Target, an ArsR family transcriptional regulator from Halomicrobium: MSQSQPAPERQDSNRIYHVLSNKHAREILRQIATDSKTIQDLTAVCSASRVTIYRQLDRLQEAGLVSTQMSYDPDGHHRRTYRARHAEITIAVGHEGLTVDIDHRCQ

Starting antibody Fv (heavy chain H: and light chain L:, each numbered sequentially; unprefixed residues are the target's): VH: QVQLQESGPGLVKPSETLSLTCTVSGGLDPDAEYSWIRQPPGKGLEWIGYIYVYGSTKYNPSLKSRVTISVDTSKKQFSLKLSSVTAADTAVYYCARLEDDDSNTLKEIWGQGTMVTVSS VL: QSALTQPASVSGSPGQSITISCTGTSSDVDPEGPVSWYQQHPGKAPKFMIYDVSKRPSGVSNRFSGSKSGNTASLTISGLQAEDEADYYCSSYTSSNPGAFGGGTKLTVL

Here is the predicted structure of the unmutated complex.
């Protein structure tokens, strides 16, 4: 088995750095750190608008920090839930400036 | 105030690629969402897709196989390419910026739009 | 076949209130998703009027208000004025299209 995914593209590394620099994205991550939540749950506890919560969730998913799944309630309604993906993020300062790496295999 | 301006050819031949650029005064904000929207003459609005400067893109599924949205931060621009155009792609094309939420106030700014006609 | 259904037209007289509806008709429309409203005068770009169902961007008159009940969002314009005559579009989030638009409603001020 491959020991890791290919090194992230420069755009992928910037994606992680920039999404984590956003205060709403960090608040969302804190709220879903231990259990998954719906948009309705997040709207009740986060200070951001629902539009902003959707936007930051999309960015967090693209950065590999959030995953989603559909769930059903007893009424048969489909609800999307969001959960934090366990990850170790390494930030290094070196000859090429700032680099950011993400590793989902450390637990 | 941030302003957006679409530019590109107003006439494109069938089967060719439509190429438009949106110039953003003050440059591209990594926390903003940059979108393309179109409106055929006399018809409603159709979302094409969005891009974040350092994020991925998302495209309308009906157009996805033909659309590419890209950024050029040094030129303060984001761009649309739509391949294999037909007369159905004749429309006014708008670019838009949805800004980051600041103190629970959200702002969306649109360009003036540019008419693109697909014709022989 | 928009995932969001709006009436083709509505009309009202100056000073009255009118309501424009926007109903999610597709299974992939998120019933808890945000709803936005746009105003478009002929030959002009759409203007962002309402977001997140009922919130107004800076500079938008409080004559414009939004609400939602079930799968139907509503834009209400009170104290109708001649300059309110325009096309109005709703927009909402779907799983595949985060900016899906309704078909638009033409408001005529009589």
């Amino acid at each position: 088995m491959s020991q890791s995914q290919p090194a992230p593209e420069r755009q992928d590394s910037n994606r992680i750095y920039h999404v984590l620099s956003n205060k709403h994205a960090r608040e969302i991550l804190r709220q879903i750190a231990t259990d998954s939540k719906t948009i309705q749950d997040l709207t009740a506890v986060c200070s951001a608008s629902r539009v902003t919560i959707y936007r930051q969730l999309d960015r967090l998913q693209e950065a590999g920090l959030v995953s989603t799944q559909m769930s059903y309630d007893p009424d048969g309604h489909h609800r999307r839930t969001y959960r934090a993906r366990h990850a170790e993020i390494t930030i290094a300062v070196g000859h090429e400036g700032l680099t950011v790496d993400i590793d989902h295999r450390c637990q | 105030q941030v302003q957006l301006q679409e530019s590109g050819p107003g006439l494109v031949k069938p089967s060719e690629t439509l190429s438009l650029t949106c110039t953003v005064s003050g440059g591209l904000d990594p926390d903003a969402e940059y979108s393309w929207i179109r409106q055929p003459p006399g018809k409603g609005l159709e979302w094409i897709g969005y891009i974040y400067v350092y994020g991925s893109t998302k495209y309308n599924p009906s157009l996805k196989s033909r659309v590419t949205i890209s950024v050029d931060t040094s030129k303060k621009q984001f761009s649309l390419k739509l391949s294999s155009v037909t007369a159905a792609d004749t429309a006014v094309y708008y670019c838009a910026r949805l800004e980051d939420d600041d103190s629970n106030t959200l702002k969306e700014i649109w360009g003036q739009g540019t008419m693109v006609t697909v014709s022989s | 076949q928009s995932a969001l259904t709006q009436p083709a037209s509505v009309s009202g007289s100056p000073g009255q209130s009118i309501t424009i509806s926007c109903t999610g008709t597709s299974s992939d429309v998120d019933p808890e998703g945000p709803v936005s409203w746009y105003q478009q005068h002929p030959g002009k770009a759409p203007k962002f009027m309402i977001y997140d169902v009922s919130k107004r961007p800076s500079g938008v008159s409080n004559r414009f208000s939004g609400s939602k009940s079930g799968n139907t969002a509503s834009l209400t314009i009170s104290g109708l004025q001649a300059e309110d005559e325009a096309d109005y579009y709703c927009s909402s989030y779907t799983s595949s299209n985060p900016g899906a638009f309704g078909g638009g409603t033409k408001l005529t001020v009589l």

All structures and binding effects here were computed, not measured.

## Design 1: H:D31Y

When H:D31Y was introduced, the predicted complex was about as tight as the starting reference. In CDR-H1, H:Asp31 had formed a salt bridge with Arg59 and a backbone hydrogen bond with Arg55. Tyrosine lay against Asn22 instead, while a new salt bridge between H:Glu33 and Arg55 may have compensated.

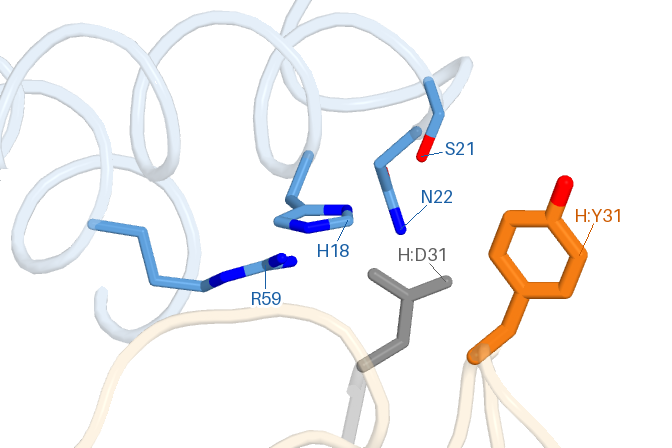
H:D31Y near His18, Ser21, Asn22 and Arg59, with the old side chain gray, the new one orange and target residues blue. The close-ups each come from a single predicted structure, whose polar contacts are dashed; the text follows the consensus of the predictions, so the two can differ.

## Design 2: L:D52G

With L:D52G, predicted affinity was maintained. The CDR-L2 aspartate had rested against Arg50 and hydrogen-bonded to its backbone, whereas glycine only grazed Arg50 and Val51. Those contacts seemed dispensable, perhaps because neighboring L:Tyr51 settled against Ser49.

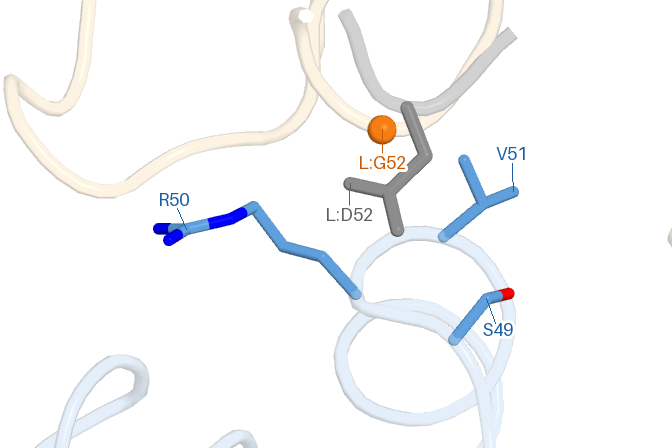
L:D52G with Ser49, Arg50 and Val51.

## Design 3: H:Y52L

For H:Y52L, the computed binding call was unchanged from the reference. Leucine kept this CDR-H2 position's contact with Arg59 but lost the hydrogen bond to Arg55. Nonpolar bulk, which can lie along an arginine's aliphatic stem, appeared sufficient.

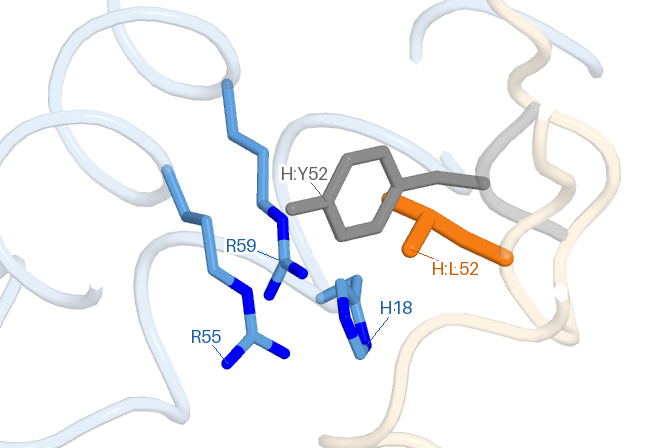
H:Y52L with His18, Arg55 and Arg59.

## Design 4: H:P30Y/H:N104Y

The call for H:P30Y/H:N104Y was that predicted binding stayed flat. In CDR-H1, H:Pro30 had touched His18 and made a backbone hydrogen bond to Arg59, but tyrosine found no steady partner. In CDR-H3, H:Tyr104 leaned on and hydrogen-bonded to Ser47, which asparagine had only brushed. A loss and a gain may have canceled, or both may have mattered little.

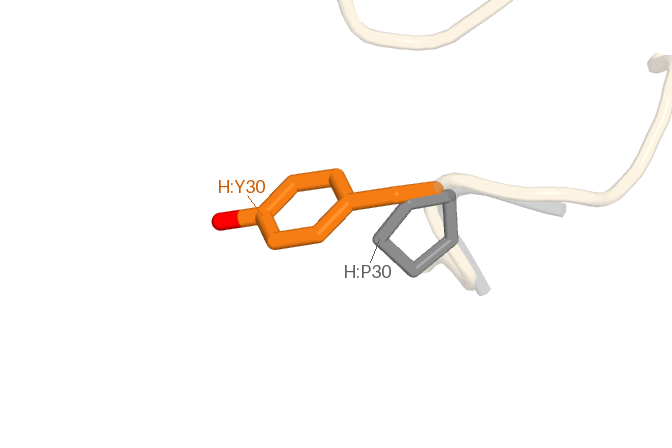
H:P30Y, with the old binder overlaid on the new pose and no target residue close enough to draw.

## Design 5: H:Y52F

Given H:Y52F, modelled binding stayed level. Removing the hydroxyl cost the hydrogen bond to Arg55, but the ring lay against both Arg55 and Arg59. As with leucine, packing seemed to matter more than that bond.

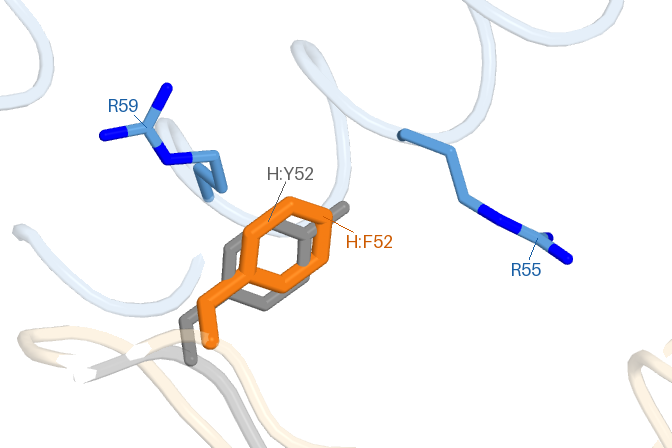
H:Y52F with Arg55 and Arg59.

## Design 6: H:P30D

With H:P30D in place, the predicted complex was essentially no different. Aspartate lost proline's contacts with His18 and Arg59 and made no lasting ones, suggesting that H:Pro30 contributed little. An acid near this basic surface was not automatically useful.

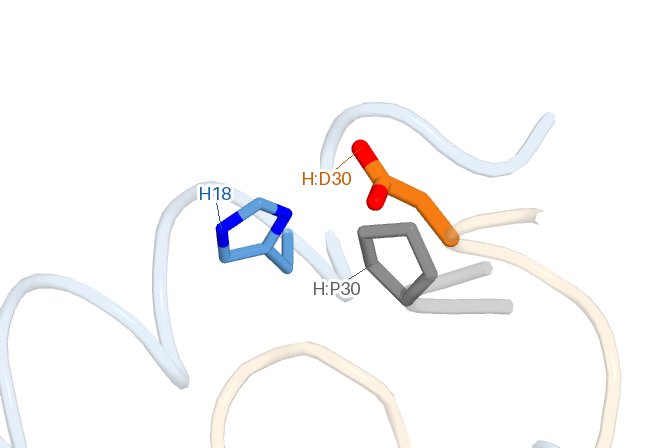
H:P30D with His18.

## Design 7: H:L106F

H:L106F left the expected affinity about where it was. Both side chains at this CDR-H3 position sat against Val51, a natural hydrophobic partner, and the larger ring reached nothing new. Elsewhere, L:Asp52 gained a salt bridge with Arg50 while H:Asp31 lost its bridge with Arg59.

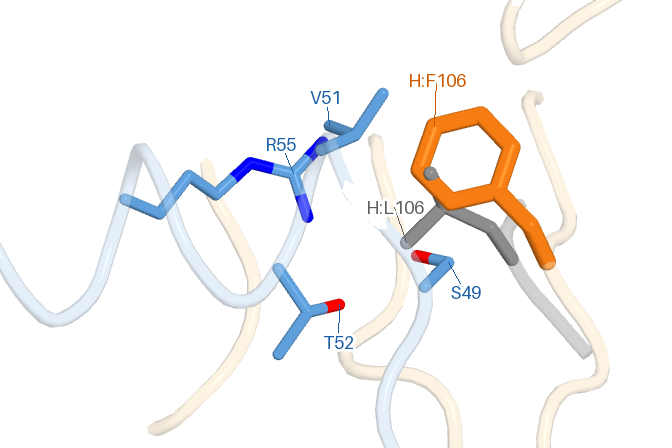
H:L106F with Ser49, Val51, Thr52 and Arg55.

## Design 8: H:L98Q

For H:L98Q, predicted binding was unchanged. In CDR-H3, leucine had lain along Arg55 and bonded to it through the backbone; glutamine offered a hydrogen bond without the packing. The exchange looked even, and the starting design remained the reference.

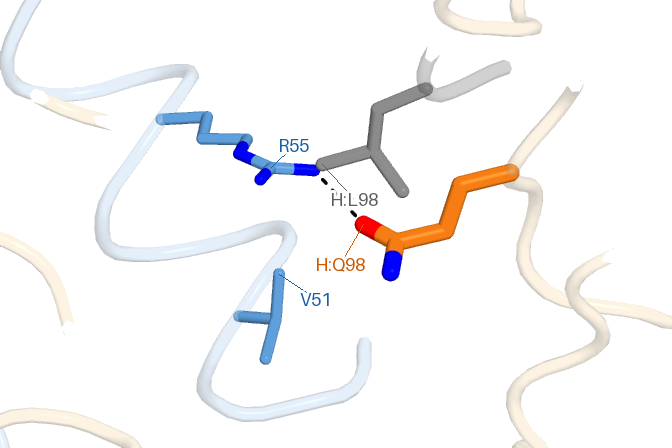
H:L98Q with Val51 and Arg55.

## Design 9: L:G33D

The call for L:G33D was that predicted binding went up. The CDR-L1 glycine had scarcely reached Arg50 and Tyr54, whereas aspartate hydrogen-bonded to Tyr54. Adding an acceptor, with a negative charge near Arg50, plausibly helped. CDR-H3 contacts also changed, with H:Asp100 moving from Asn22 to Thr52, so the gain may not have been purely local. This became the reference.

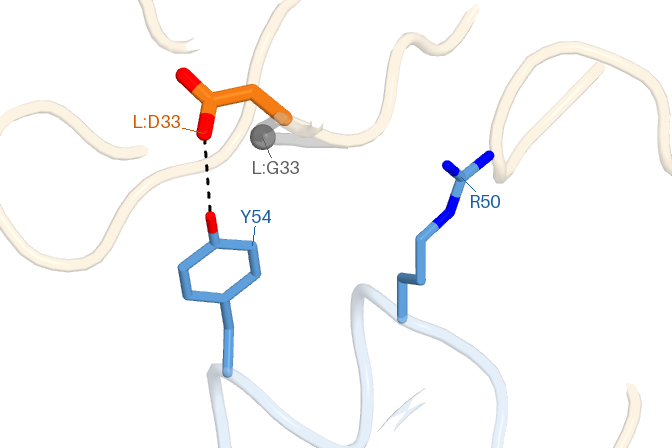
L:G33D with Arg50 and Tyr54.

## Design 10: L:V53I

Given L:V53I, computed binding held level with the new reference. Valine and isoleucine both sat at the fringe of Arg50, so the extra carbon in CDR-L2 added no real contact. The substitution was not kept.

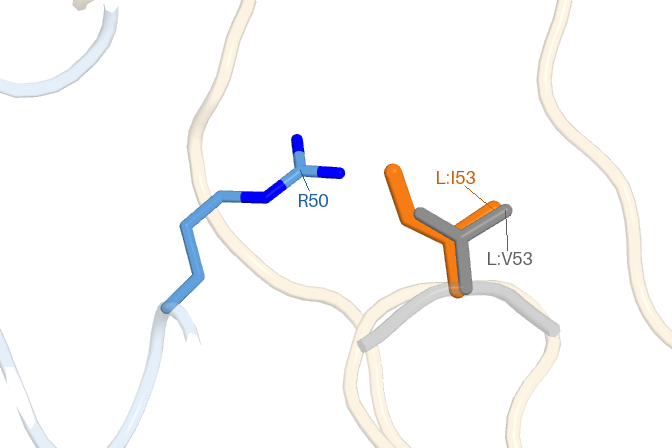
L:V53I with Arg50.

## Design 11: L:P34T

When L:P34T was introduced, the predicted complex was tighter. Threonine nestled against Arg50, Val51 and Tyr54, as proline had. Its CDR-L1 neighbor L:Asp33, however, gave up the Tyr54 hydrogen bond to lie against Arg50 and bond to it through the backbone. Removing proline's constraint may have let the loop fit better, although H:Tyr50 lost its bond to Asp58 and L:Glu32 its contact with Gln40. This became the reference.

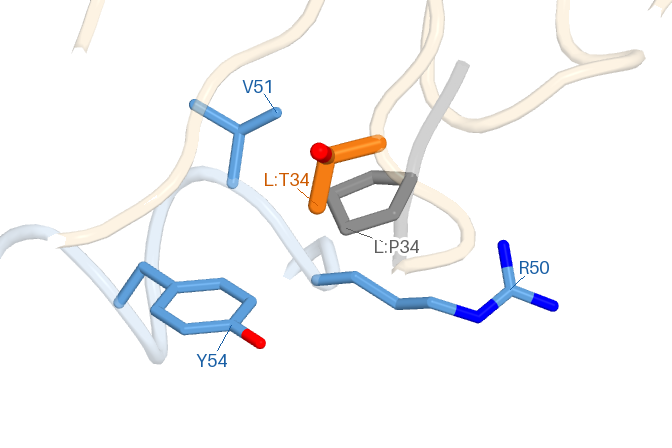
L:P34T with Arg50, Val51 and Tyr54.

## Design 12: H:Y54E

With H:Y54E, predicted affinity was maintained. The CDR-H2 tyrosine had rested on Asn14 and His18. Glutamate kept both, reached Arg15 and formed a salt bridge with Arg59, while L:Asp33 lost its backbone bond to Arg50. The cost of taking a charge out of water may have offset the new bridge, and tyrosine stayed.

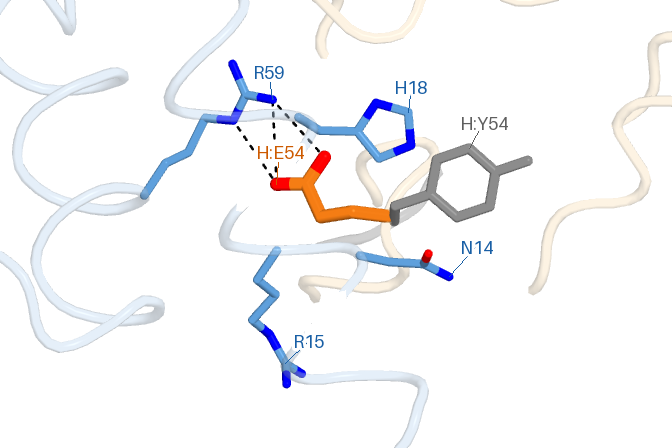
H:Y54E with Asn14, Arg15, His18 and Arg59.

## Design 13: H:S56N/H:N104D

For H:S56N/H:N104D, the computed binding call was improved over the reference. In CDR-H2, H:Asn56 still touched Glu62 but lacked serine's hydrogen bond to it. By now H:Asn104 had been hydrogen-bonding to Lys23, His24 and Ser47. The similarly shaped aspartate turned the Lys23 bond into a salt bridge, kept the other two and pressed against His24. Charge pairing was a plausible explanation, but neither substitution was tested alone. Both were carried forward.

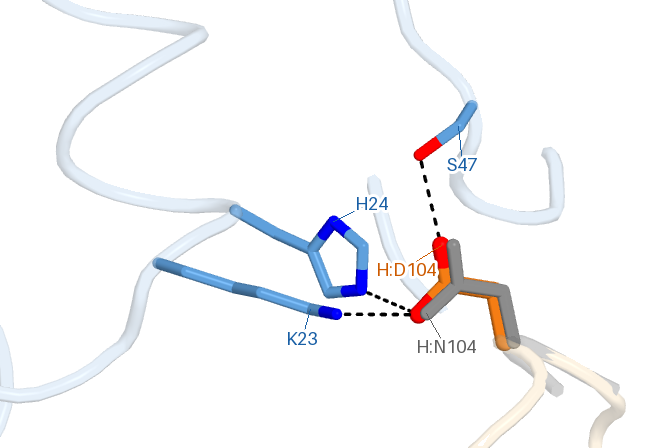
H:N104D with Lys23, His24 and Ser47.

## Design 14: H:G55S/L:Y51F

The call for H:G55S/L:Y51F was that predicted binding went down. In CDR-H2, serine only skimmed Arg15, like glycine, and the framework phenylalanine kept tyrosine's contact with Ser49. Those contacts did not explain the drop. Elsewhere, H:Asp104 lost hold of Lys23 and His24, which may have been the cost, though it could not be traced to either substitution. Neither was kept.

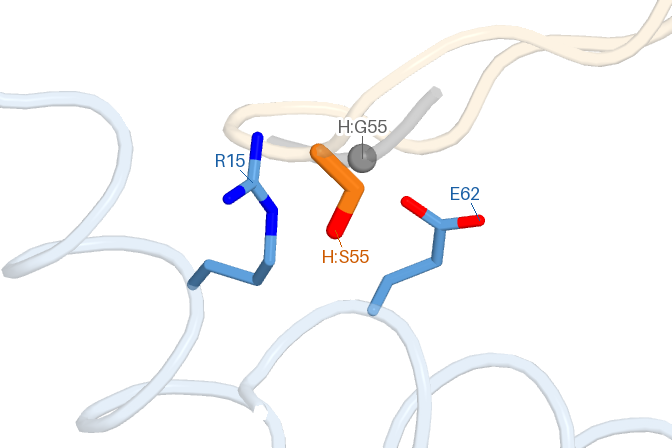
H:G55S with Arg15 and Glu62.

## Design 15: H:Y52D

Given H:Y52D, predicted binding dropped sharply. Aspartate still touched Arg59 and gained a salt bridge with it, but the Arg55 hydrogen bond disappeared and the pose shifted. H:Asp31 lost both arginines, and H:Pro30 left His18. Leucine and phenylalanine had shed the same hydrogen bond harmlessly in an earlier background, so the likelier problem was replacing hydrophobic bulk with a short acid next to H:Asp31.

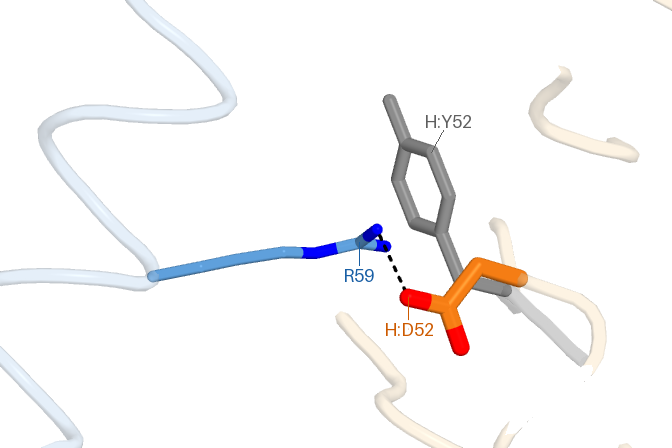
H:Y52D with Arg59, the old binder overlaid on the new pose.

## What the predictions favored

Design 13 was the best overall, combining H:S56N/H:N104D/L:G33D/L:P34T. It was predicted to bind far better than the start, with a confidently modelled interface.

Final sequence: VH: QVQLQESGPGLVKPSETLSLTCTVSGGLDPDAEYSWIRQPPGKGLEWIGYIYVYGNTKYNPSLKSRVTISVDTSKKQFSLKLSSVTAADTAVYYCARLEDDDSDTLKEIWGQGTMVTVSS VL: QSALTQPASVSGSPGQSITISCTGTSSDVDPEDTVSWYQQHPGKAPKFMIYDVSKRPSGVSNRFSGSKSGNTASLTISGLQAEDEADYYCSSYTSSNPGAFGGGTKLTVL

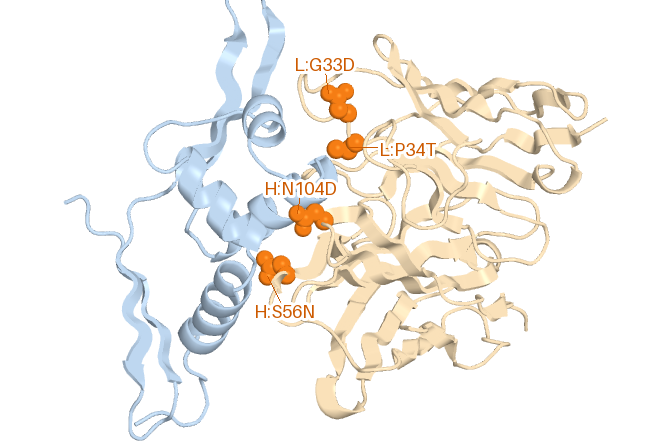
The final complex, with the target pale blue, the binder pale orange and side chains that differ from the start as orange spheres.

The predictions favored well-placed acids against this largely basic surface. In the final model, L:Asp33 paired with Arg50, H:Asp104 with Lys23, H:Asp100 with Arg55 and H:Asp31 with Arg59, although that last acid had been replaceable early on. H:Lys58 supplied the opposite charge for the target's Asp58.

Among those charges, the models favored close packing. Position H:52 suited a bulky aromatic or aliphatic side chain against Arg59, and H:106 took leucine or phenylalanine against Val51. At L:34, threonine was preferred to proline against Arg50, Val51 and Tyr54, with L:Tyr93 also covering the latter two.

The predictions argued against a short acid at H:52 and against the H:G55S/L:Y51F pair. Extra acids at H:30 or H:54 and extra bulk at H:106 or L:53 brought no predicted gain.